Q: What surface of the target, a thioesterase, does this nanobody cover?

Target: MAADERGLVHGGFVFGLADYAAMLAVNDPNVVLGGAETRFLKPVRVGERLEARARIEETDGRKSRVKVEVLRDSEAVMTGTFSCFTLDRHVFDRP

Starting nanobody, numbered sequentially rather than by an antibody scheme: QVQLVESGGGLVQAGDSLRVSCAGSGFTFSKSIMGWFRQAPGKEREFVASIINDNFLVYADSVRGRFTISRDNAESMMYLQMNSLKPEDTAVYYCAAWRPEGNPGSFGPRLDYWGQGTQVTVSS

Backbone model:
């Protein structure tokens, strides 16, 4: 896990956990992320335990809007809304 | 050769607790993303919980606050503690493992390995 010399976890790694949680909530092997809106609420130190929770708020055809919270001890450290798309095949198998 | 074997399923009453276990071999637990999925009769398999490393956890909304994922890397065991069980938790529970294609949060998880499943039945 990447962090600075003071033990601050880079926000991109917290985002990666949230993105993973969103993809799992959609539950499709051909899901891809189309976009995200996020807020980083609290800093995270190396070694801290994080729990991501995701729920689908809305599905419109192949598009799902997924709300994600990343928690430390029930306190939100990051929140976001992820726009996910389910493709008919793997993104690299498309013409 | 990678193997995953679930155990600990059974018949319980609503409100009870049950712990299911996943024994693994042929890979290093601490370096693998692992998780639990379940499939109820007539439904698609659904995500339950995942452990990316010992500090990064994911839960499905339907089980948060009731289920706890953990693993013992020295014993190559992963656990799912299920509390406050409901009839809708009735399913075959599968453990799964896959290698990340980089950092956590890679596009679309691809499950490399699956166990055979263990049946959990919750009666009212």
């Amino acid at each position: 896990m990447a962090a600075d010399e003071r033990g601050l976890v880079h926000g991109g790694f917290v985002f990666g956990l949230a993105d993973y949680a969103a993809m799992l909530a959609v539950n499709d092997p051909n899901v891809v992320l189309g976009g995200a809106e996020t807020r980083f609420l609290k800093p995270v130190r190396v070694g801290e335990r994080l729990e991501a929770r995701a729920r689908i708020e809305e599905t419109d055809g192949r598009k799902s809007r997924v709300k994600v919270e990343v928690l430390r001890d029930s306190e939100a450290v990051m929140t976001g809304t992820f726009s996910c798309f389910t493709l008919d095949r793997h993104v690299f198998d498309r013409p | 050769q990678v193997q995953l074997v679930e155990s600990g399923g059974g018949l319980v009453q609503a409100g009870d607790s049950l712990r299911v276990s996943c024994a693994g071999s042929g890979f290093t637990f601490s370096k693998s993303i692992m998780g639990w999925f379940r499939q109820a009769p007539g439904k698609e398999r659904e995500f339950v919980a995942s452990i990316i490393n010992d500090n990064f956890l994911v839960y499905a909304d339907s089980v948060r606050g009731r289920f706890t994922i953990s693993r013992d890397n020295a014993e190559s065991m992963m656990y799912l503690q299920m509390n406050s069980l409901k009839p809708e938790d009735t399913a075959v529970y599968y453990c799964a493992a896959w290698r990340p294609e980089g950092n956590p949060g890679s596009f679309g998880p691809r499950l490399d390995y699956w166990g055979q499943g263990t049946q959990v039945t919750v009666s009212s």

A: It covers a helix face and a neighbouring strand. The target's helical L17, Y20, A21, M23 and L24 meet hydrophobic side chains from all three CDRs and the framework, while CDR2 forms backbone hydrogen bonds with the target's strand at L50 and A52. All structures and binding changes here are computed, not measured. Each trial is compared with the parent, the best design so far.

Q: The first trial is G to T at position 108, in CDR3. Is it predicted to bind worse?

A: No, about equally. The glycine only grazes the target's M23 and V31, and threonine has similarly faint contact with P29 and V31. The parent stays.

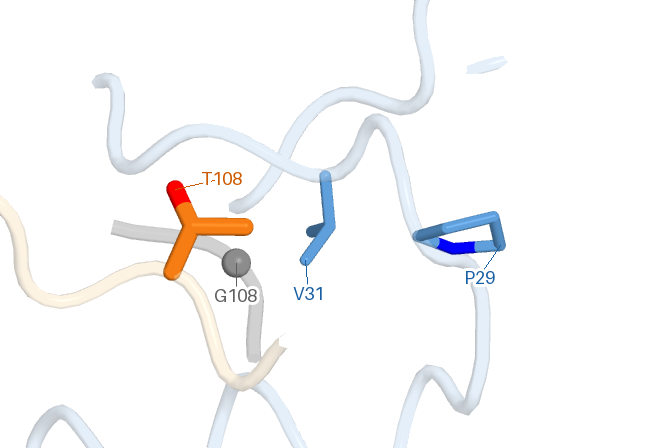
G to T at position 108 near the target's P29 and V31, with the old residue gray, the new one orange and target residues blue. Throughout, dashed lines are the polar contacts of just the one model drawn; only those that persist from model to model count as bonds in the text.

Q: How does a CDR2 variant with N to S at position 55, F to M at 56, L to W at 57 and V to S at 58 stack up?

A: Far behind the parent in predicted binding. These residues pair with the target's strand, with F56 lying against its M1, L17 and L50, and V58 against its Y20, A21, L24 and A52. The variant has no reliable placement, so its contacts are unknown and no single replacement can be blamed.

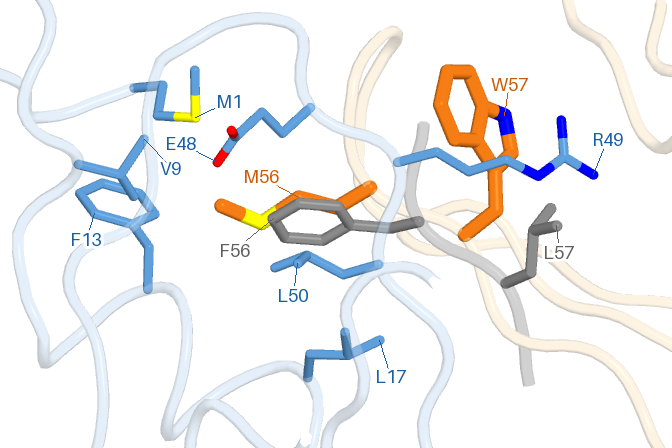
L to W at position 57 and F to M at 56, with the target's M1, F13, L17, R49 and L50.

Q: Does D to R at position 54, in CDR2, lose affinity?

A: No, predicted affinity is preserved. Slight contact with the target's R49 becomes a hydrogen bond from the binder's backbone. That needs no particular side chain, which may explain why reversing the charge matters little. The parent stays.

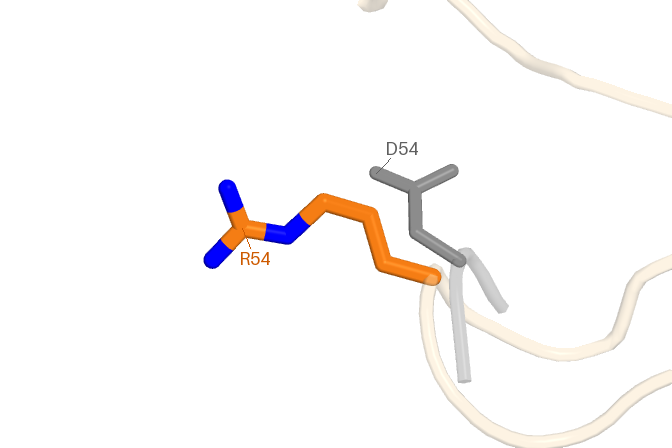
D to R at position 54, with no target residue near enough to draw.

Q: What is the predicted effect of I to L at position 52, N to R at 55, F to Y at 107 and G to N at 108?

A: Neutral. Leucine keeps the target's Y20 and adds L17, and arginine adds a hydrogen bond to the backbone of the target's G47. In CDR3, position 107 loses a faint touch on the target's D19, and 108 shifts to brush H90. Small effects may cancel, and none of these is kept.

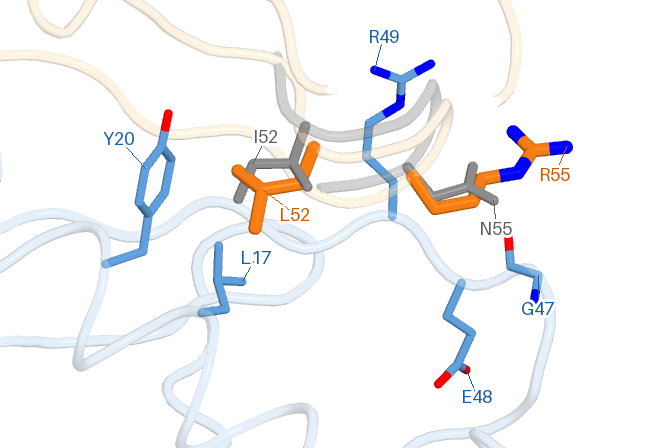
N to R at position 55 and I to L at 52, with the target's L17, Y20, G47, E48 and R49.

Q: Would I to V at position 52, F to M at 56, V to L at 58 and R to T at 110 be preferred over the parent?

A: No, the parent is predicted to bind far better. The first three positions normally cover the target's helix around L17 and Y20, while the binder's R110 is marginal. The new residues have no dependable pose. Methionine at 56 appears in both large losses so far, but never alone.

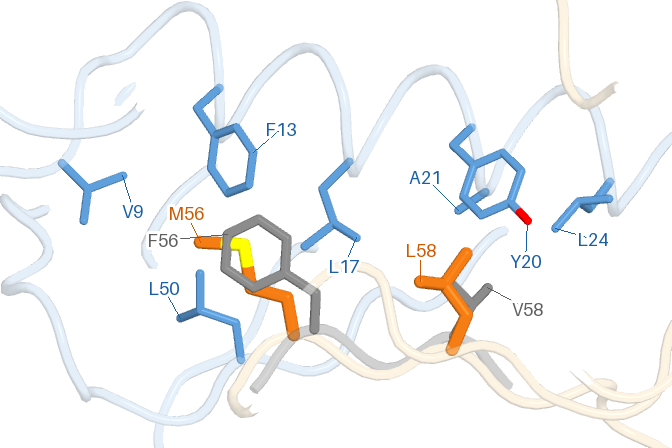
V to L at position 58 and F to M at 56, with the target's F13, L17, Y20, A21, L24 and L50.

Q: Is L to E at position 57 expected to bind worse?

A: Yes, worse. Glutamate keeps the backbone bonds to the target's L50 and A52 and trades packing on R49 for a salt bridge, while the binder's N55 loses contact with the target's E48. An exposed salt bridge may not repay the cost of taking water away from a charged group.

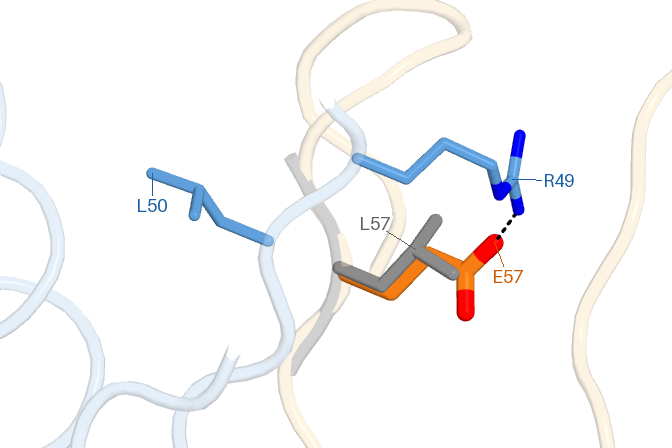
L to E at position 57, with the target's R49 and L50.

Q: How does V to T at position 58 compare with the parent?

A: It is predicted to fall far behind. Valine sits among the target's Y20, A21, L24 and A52, and with threonine no convincing pose emerges. The two are nearly the same shape, so the likely problem is a hydroxyl replacing a methyl in a hydrophobic pocket.

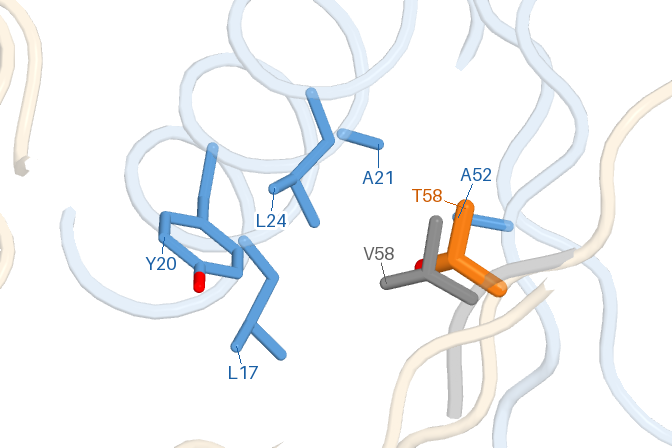
V to T at position 58, with the target's L17, Y20, A21, L24 and A52.

Q: Does Y to H at position 59, in CDR2, cost affinity?

A: No, modelled affinity holds. Tyrosine rests on the target's E51 and makes a backbone bond with A52. Histidine gives up both for a hydrogen bond to E51, apparently an even trade, and the parent stays.

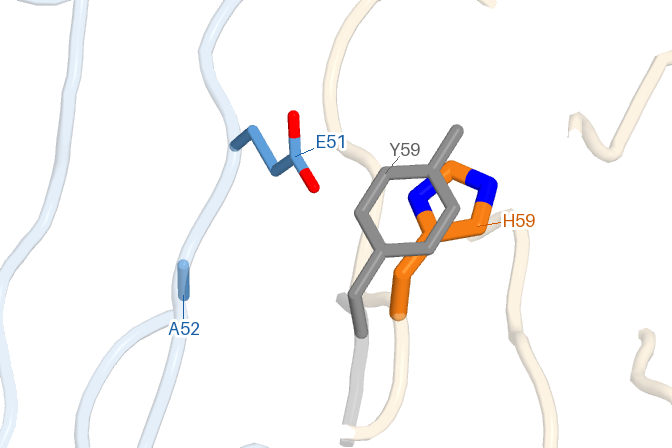
Y to H at position 59, with the target's E51 and A52.

Q: What is the predicted effect of L to M at position 57?

A: Neutral, so leucine stays. Methionine loses the packing on the target's R49 but retains the backbone bonds with L50 and A52. That packing looks dispensable, which suggests glutamate's charge was the trouble earlier.

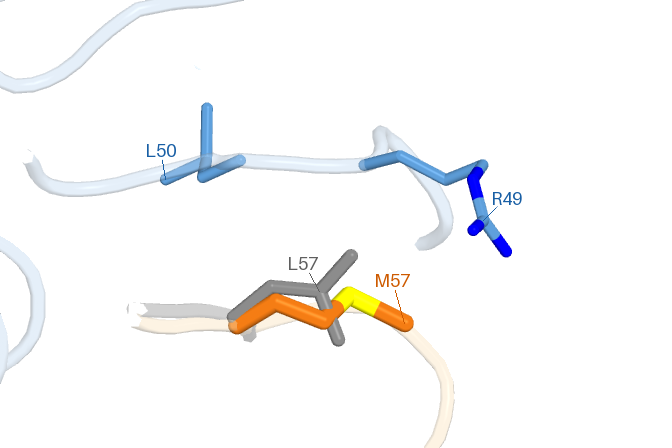
L to M at position 57, with the target's R49 and L50.

Q: Would F to I at position 56, L to T at 57, V to I at 58 and Y to F at 59 be preferred?

A: Yes, this variant is predicted to bind better, and it becomes the parent. I56 contacts the target's F13 and L17, leaving M1 and L50, and I58 adds L17 to valine's contacts. T57 keeps the strand pairing, which F59 and the framework's D61 extend to the target's A54. The binder's F37 and F47 gain the target's N27 and A25 respectively, while its S50 loses Y20 and its N55 loses G47. Isoleucine and threonine branch at the beta carbon and suit strands, which may help, but the gain belongs to the set.

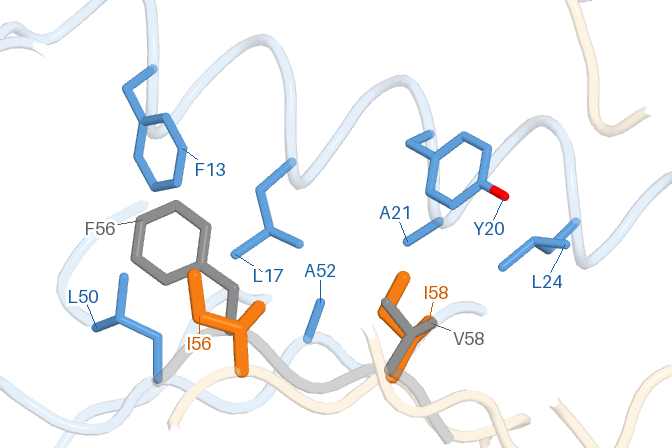
V to I at position 58 and F to I at 56, with the target's F13, L17, Y20, A21, L24, L50 and A52.

Q: Is S to Y at position 32, in CDR1, going to bind worse?

A: No, the prediction is better, and the replacement is carried forward. Neither residue touches the target consistently, so the contacts don't explain the gain.

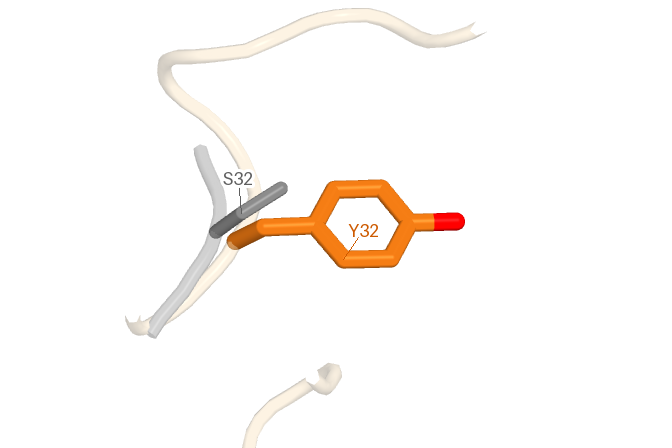
S to Y at position 32, with no target residue in drawing range.

Q: How does G to L at position 102, in CDR3, stack up?

A: Ahead in predicted binding, making it the new parent. Neither residue holds a contact with the target, but the binder's S106 now lies against the target's L33, and F107 against V32 and V91. Replacing a flexible glycine may favor a loop shape that brings those residues in.

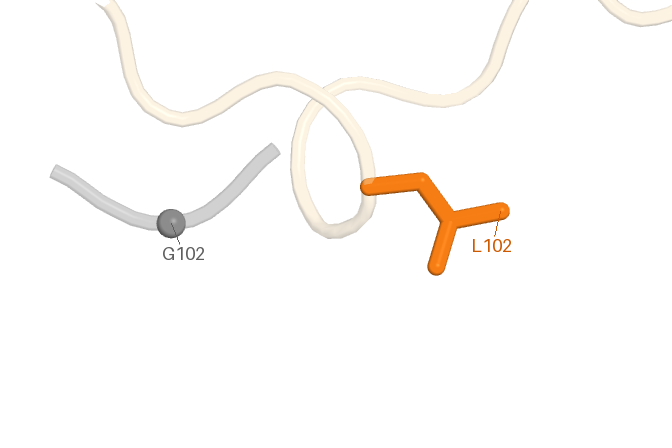
G to L at position 102, with the old binder overlaid on the new pose and no target residue near enough to draw.

Q: Does a variant with I to L at position 33, S to N at 50, D to G at 54 and N to F at 55 lose affinity?

A: Yes, the predicted loss is large. Position 33 still meets the target's Y20, 54 and 55 keep their backbone bonds, and phenylalanine adds G47. The binder's N50 and I58 now press on the target's L24, while W98 loses that residue and S106 loses its packing on the target's L33. Asparagine may crowd CDR3 away, though it isn't tested alone.

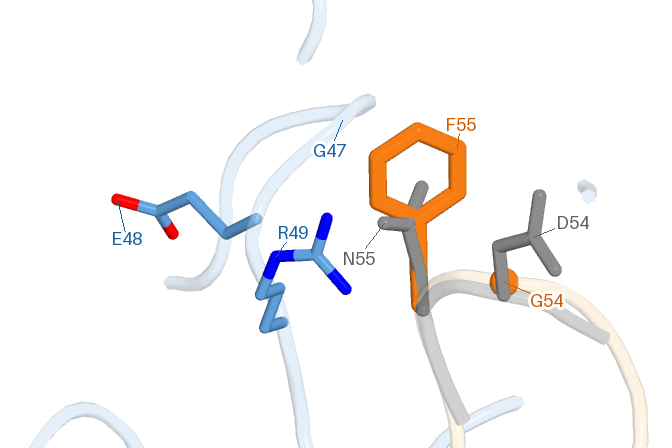
N to F at position 55 and D to G at 54, with the target's G47, E48 and R49.

Q: What is the predicted effect of S to N at position 50, T to S at 57, F to L at 59 and P to V at 109?

A: Strongly negative. Serine keeps the strand bonds, and valine keeps proline's contacts with the target's M23 and L24, but leucine loses the backbone bond to A54. Again asparagine meets the target's L24, and the binder's W98 and S106 lose the same packing. The repetition casts suspicion on asparagine at 50 without proving it responsible.

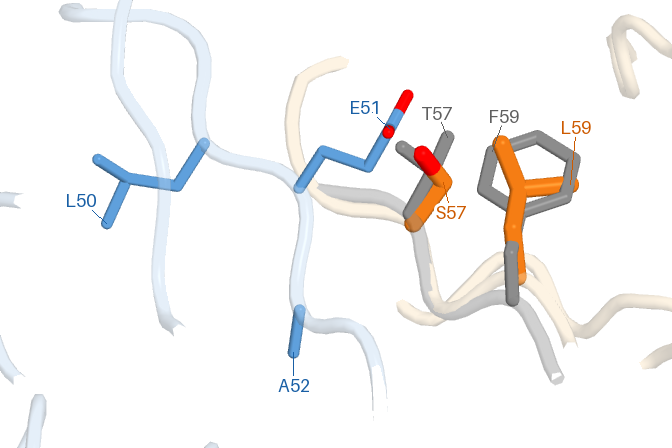
F to L at position 59 and T to S at 57, with the target's L50, E51 and A52.

Q: Would N to R at position 55, I to V at 58, W to D at 98 and N to G at 103 be preferred?

A: No, neither this variant nor the parent is predicted to bind better, so the parent stays. Arginine bonds to the backbone of the target's G47 but sits near the like-charged R49. Valine trades the target's L17 for L24, aspartate keeps tryptophan's hydrogen bond to Y20 while losing L24, and glycine drops a faint touch on Y20. The binder's P109 gains the target's Y20, while S106 loses its hydrogen bonds to D19 and L33. Gains and losses may offset each other.

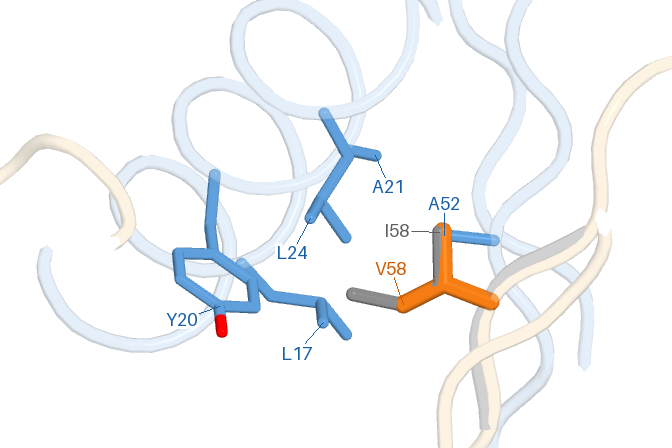
I to V at position 58, with the target's L17, Y20, A21, L24 and A52.

Q: Is N to I at position 55 predicted to bind worse?

A: No, about equally, and asparagine stays. Isoleucine keeps the contact with the target's R49 and the backbone bond with L50, and adds G47. The backbone seems to matter more than the side chain here.

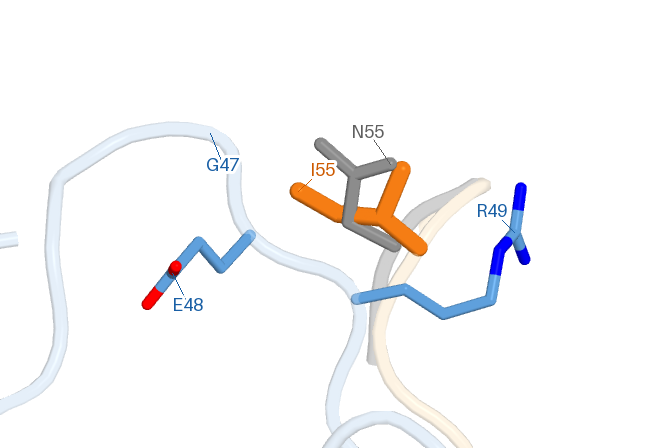
N to I at position 55, with the target's G47, E48 and R49.

Q: How does G to T at position 108 stack up against the present parent?

A: Behind it in predicted binding. Glycine now makes a backbone bond with the target's V31, which threonine exchanges for packing and a hydrogen bond at P29. The binder's S106 loses its bonds to the target's D19 and L33, though G105 picks up D19. The same replacement was neutral when this position hardly touched the target, so the more closely seated loop may depend on glycine's small size or flexibility.

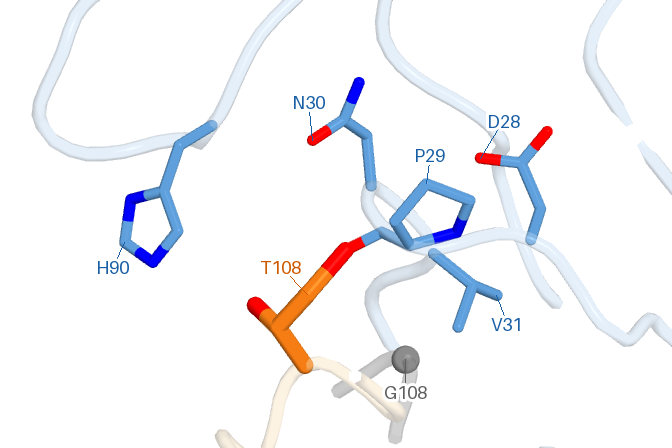
G to T at position 108, with the target's D28, P29, N30, V31 and H90.

Q: Does I to L at position 52 lose affinity?

A: Yes, predicted affinity falls. Both residues lie against the target's Y20, but the binder's S106 loses its packing on the target's L33. The different branching may subtly shift the fit. Leucine appeared in a neutral set earlier, but with other replacements and on a different parent.

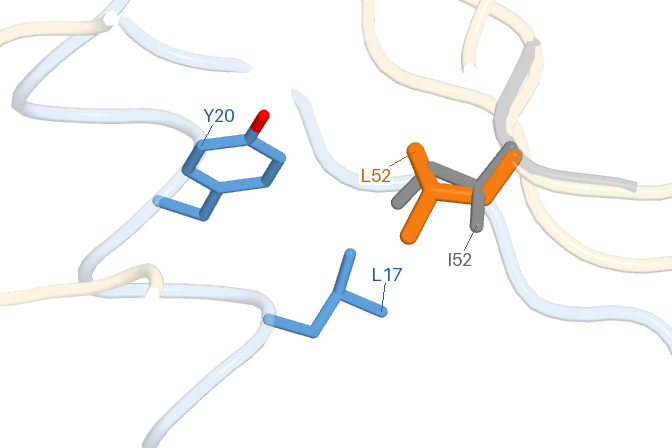
I to L at position 52, with the target's L17 and Y20.

Q: Which design comes out best?

A: The one with S to Y at position 32, F to I at 56, L to T at 57, V to I at 58, Y to F at 59 and G to L at 102. It is predicted to bind far better than the starting nanobody, with a confidently modelled interface.

Final sequence: QVQLVESGGGLVQAGDSLRVSCAGSGFTFSKYIMGWFRQAPGKEREFVASIINDNITIFADSVRGRFTISRDNAESMMYLQMNSLKPEDTAVYYCAAWRPELNPGSFGPRLDYWGQGTQVTVSS

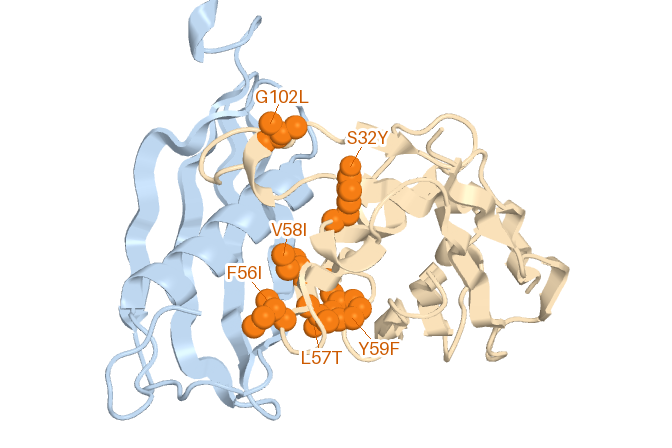
The whole final complex, with the target pale blue, the binder pale orange and the side chains that differ from the start as orange spheres.

Q: What does this target want from a binder?

A: The predictions favor a CDR2 whose backbone, at 55, 57 and 59, pairs with the target's L50, A52 and A54, with the binder's D61 extending the pairing and forming a salt bridge to the target's R55. Position 57 does well with an uncharged side chain and 59 with a ring, while 54 and 55 tolerate variety.

Against the target's helix, they favor hydrophobic residues: isoleucine or valine at 58, and isoleucine at 52 and 56, supported by the binder's I33, F47 and P109. In CDR3, S106, F107 and G108 engage the target's V31 to L33, and tyrosine at 32 and leucine at 102 help without steady contacts of their own.

They disfavor a polar side chain at 58, glutamate at 57 and, once CDR3 is seated, leucine at 52 or threonine at 108. Asparagine at 50 and methionine at 56 are suspect, though seen only in combinations.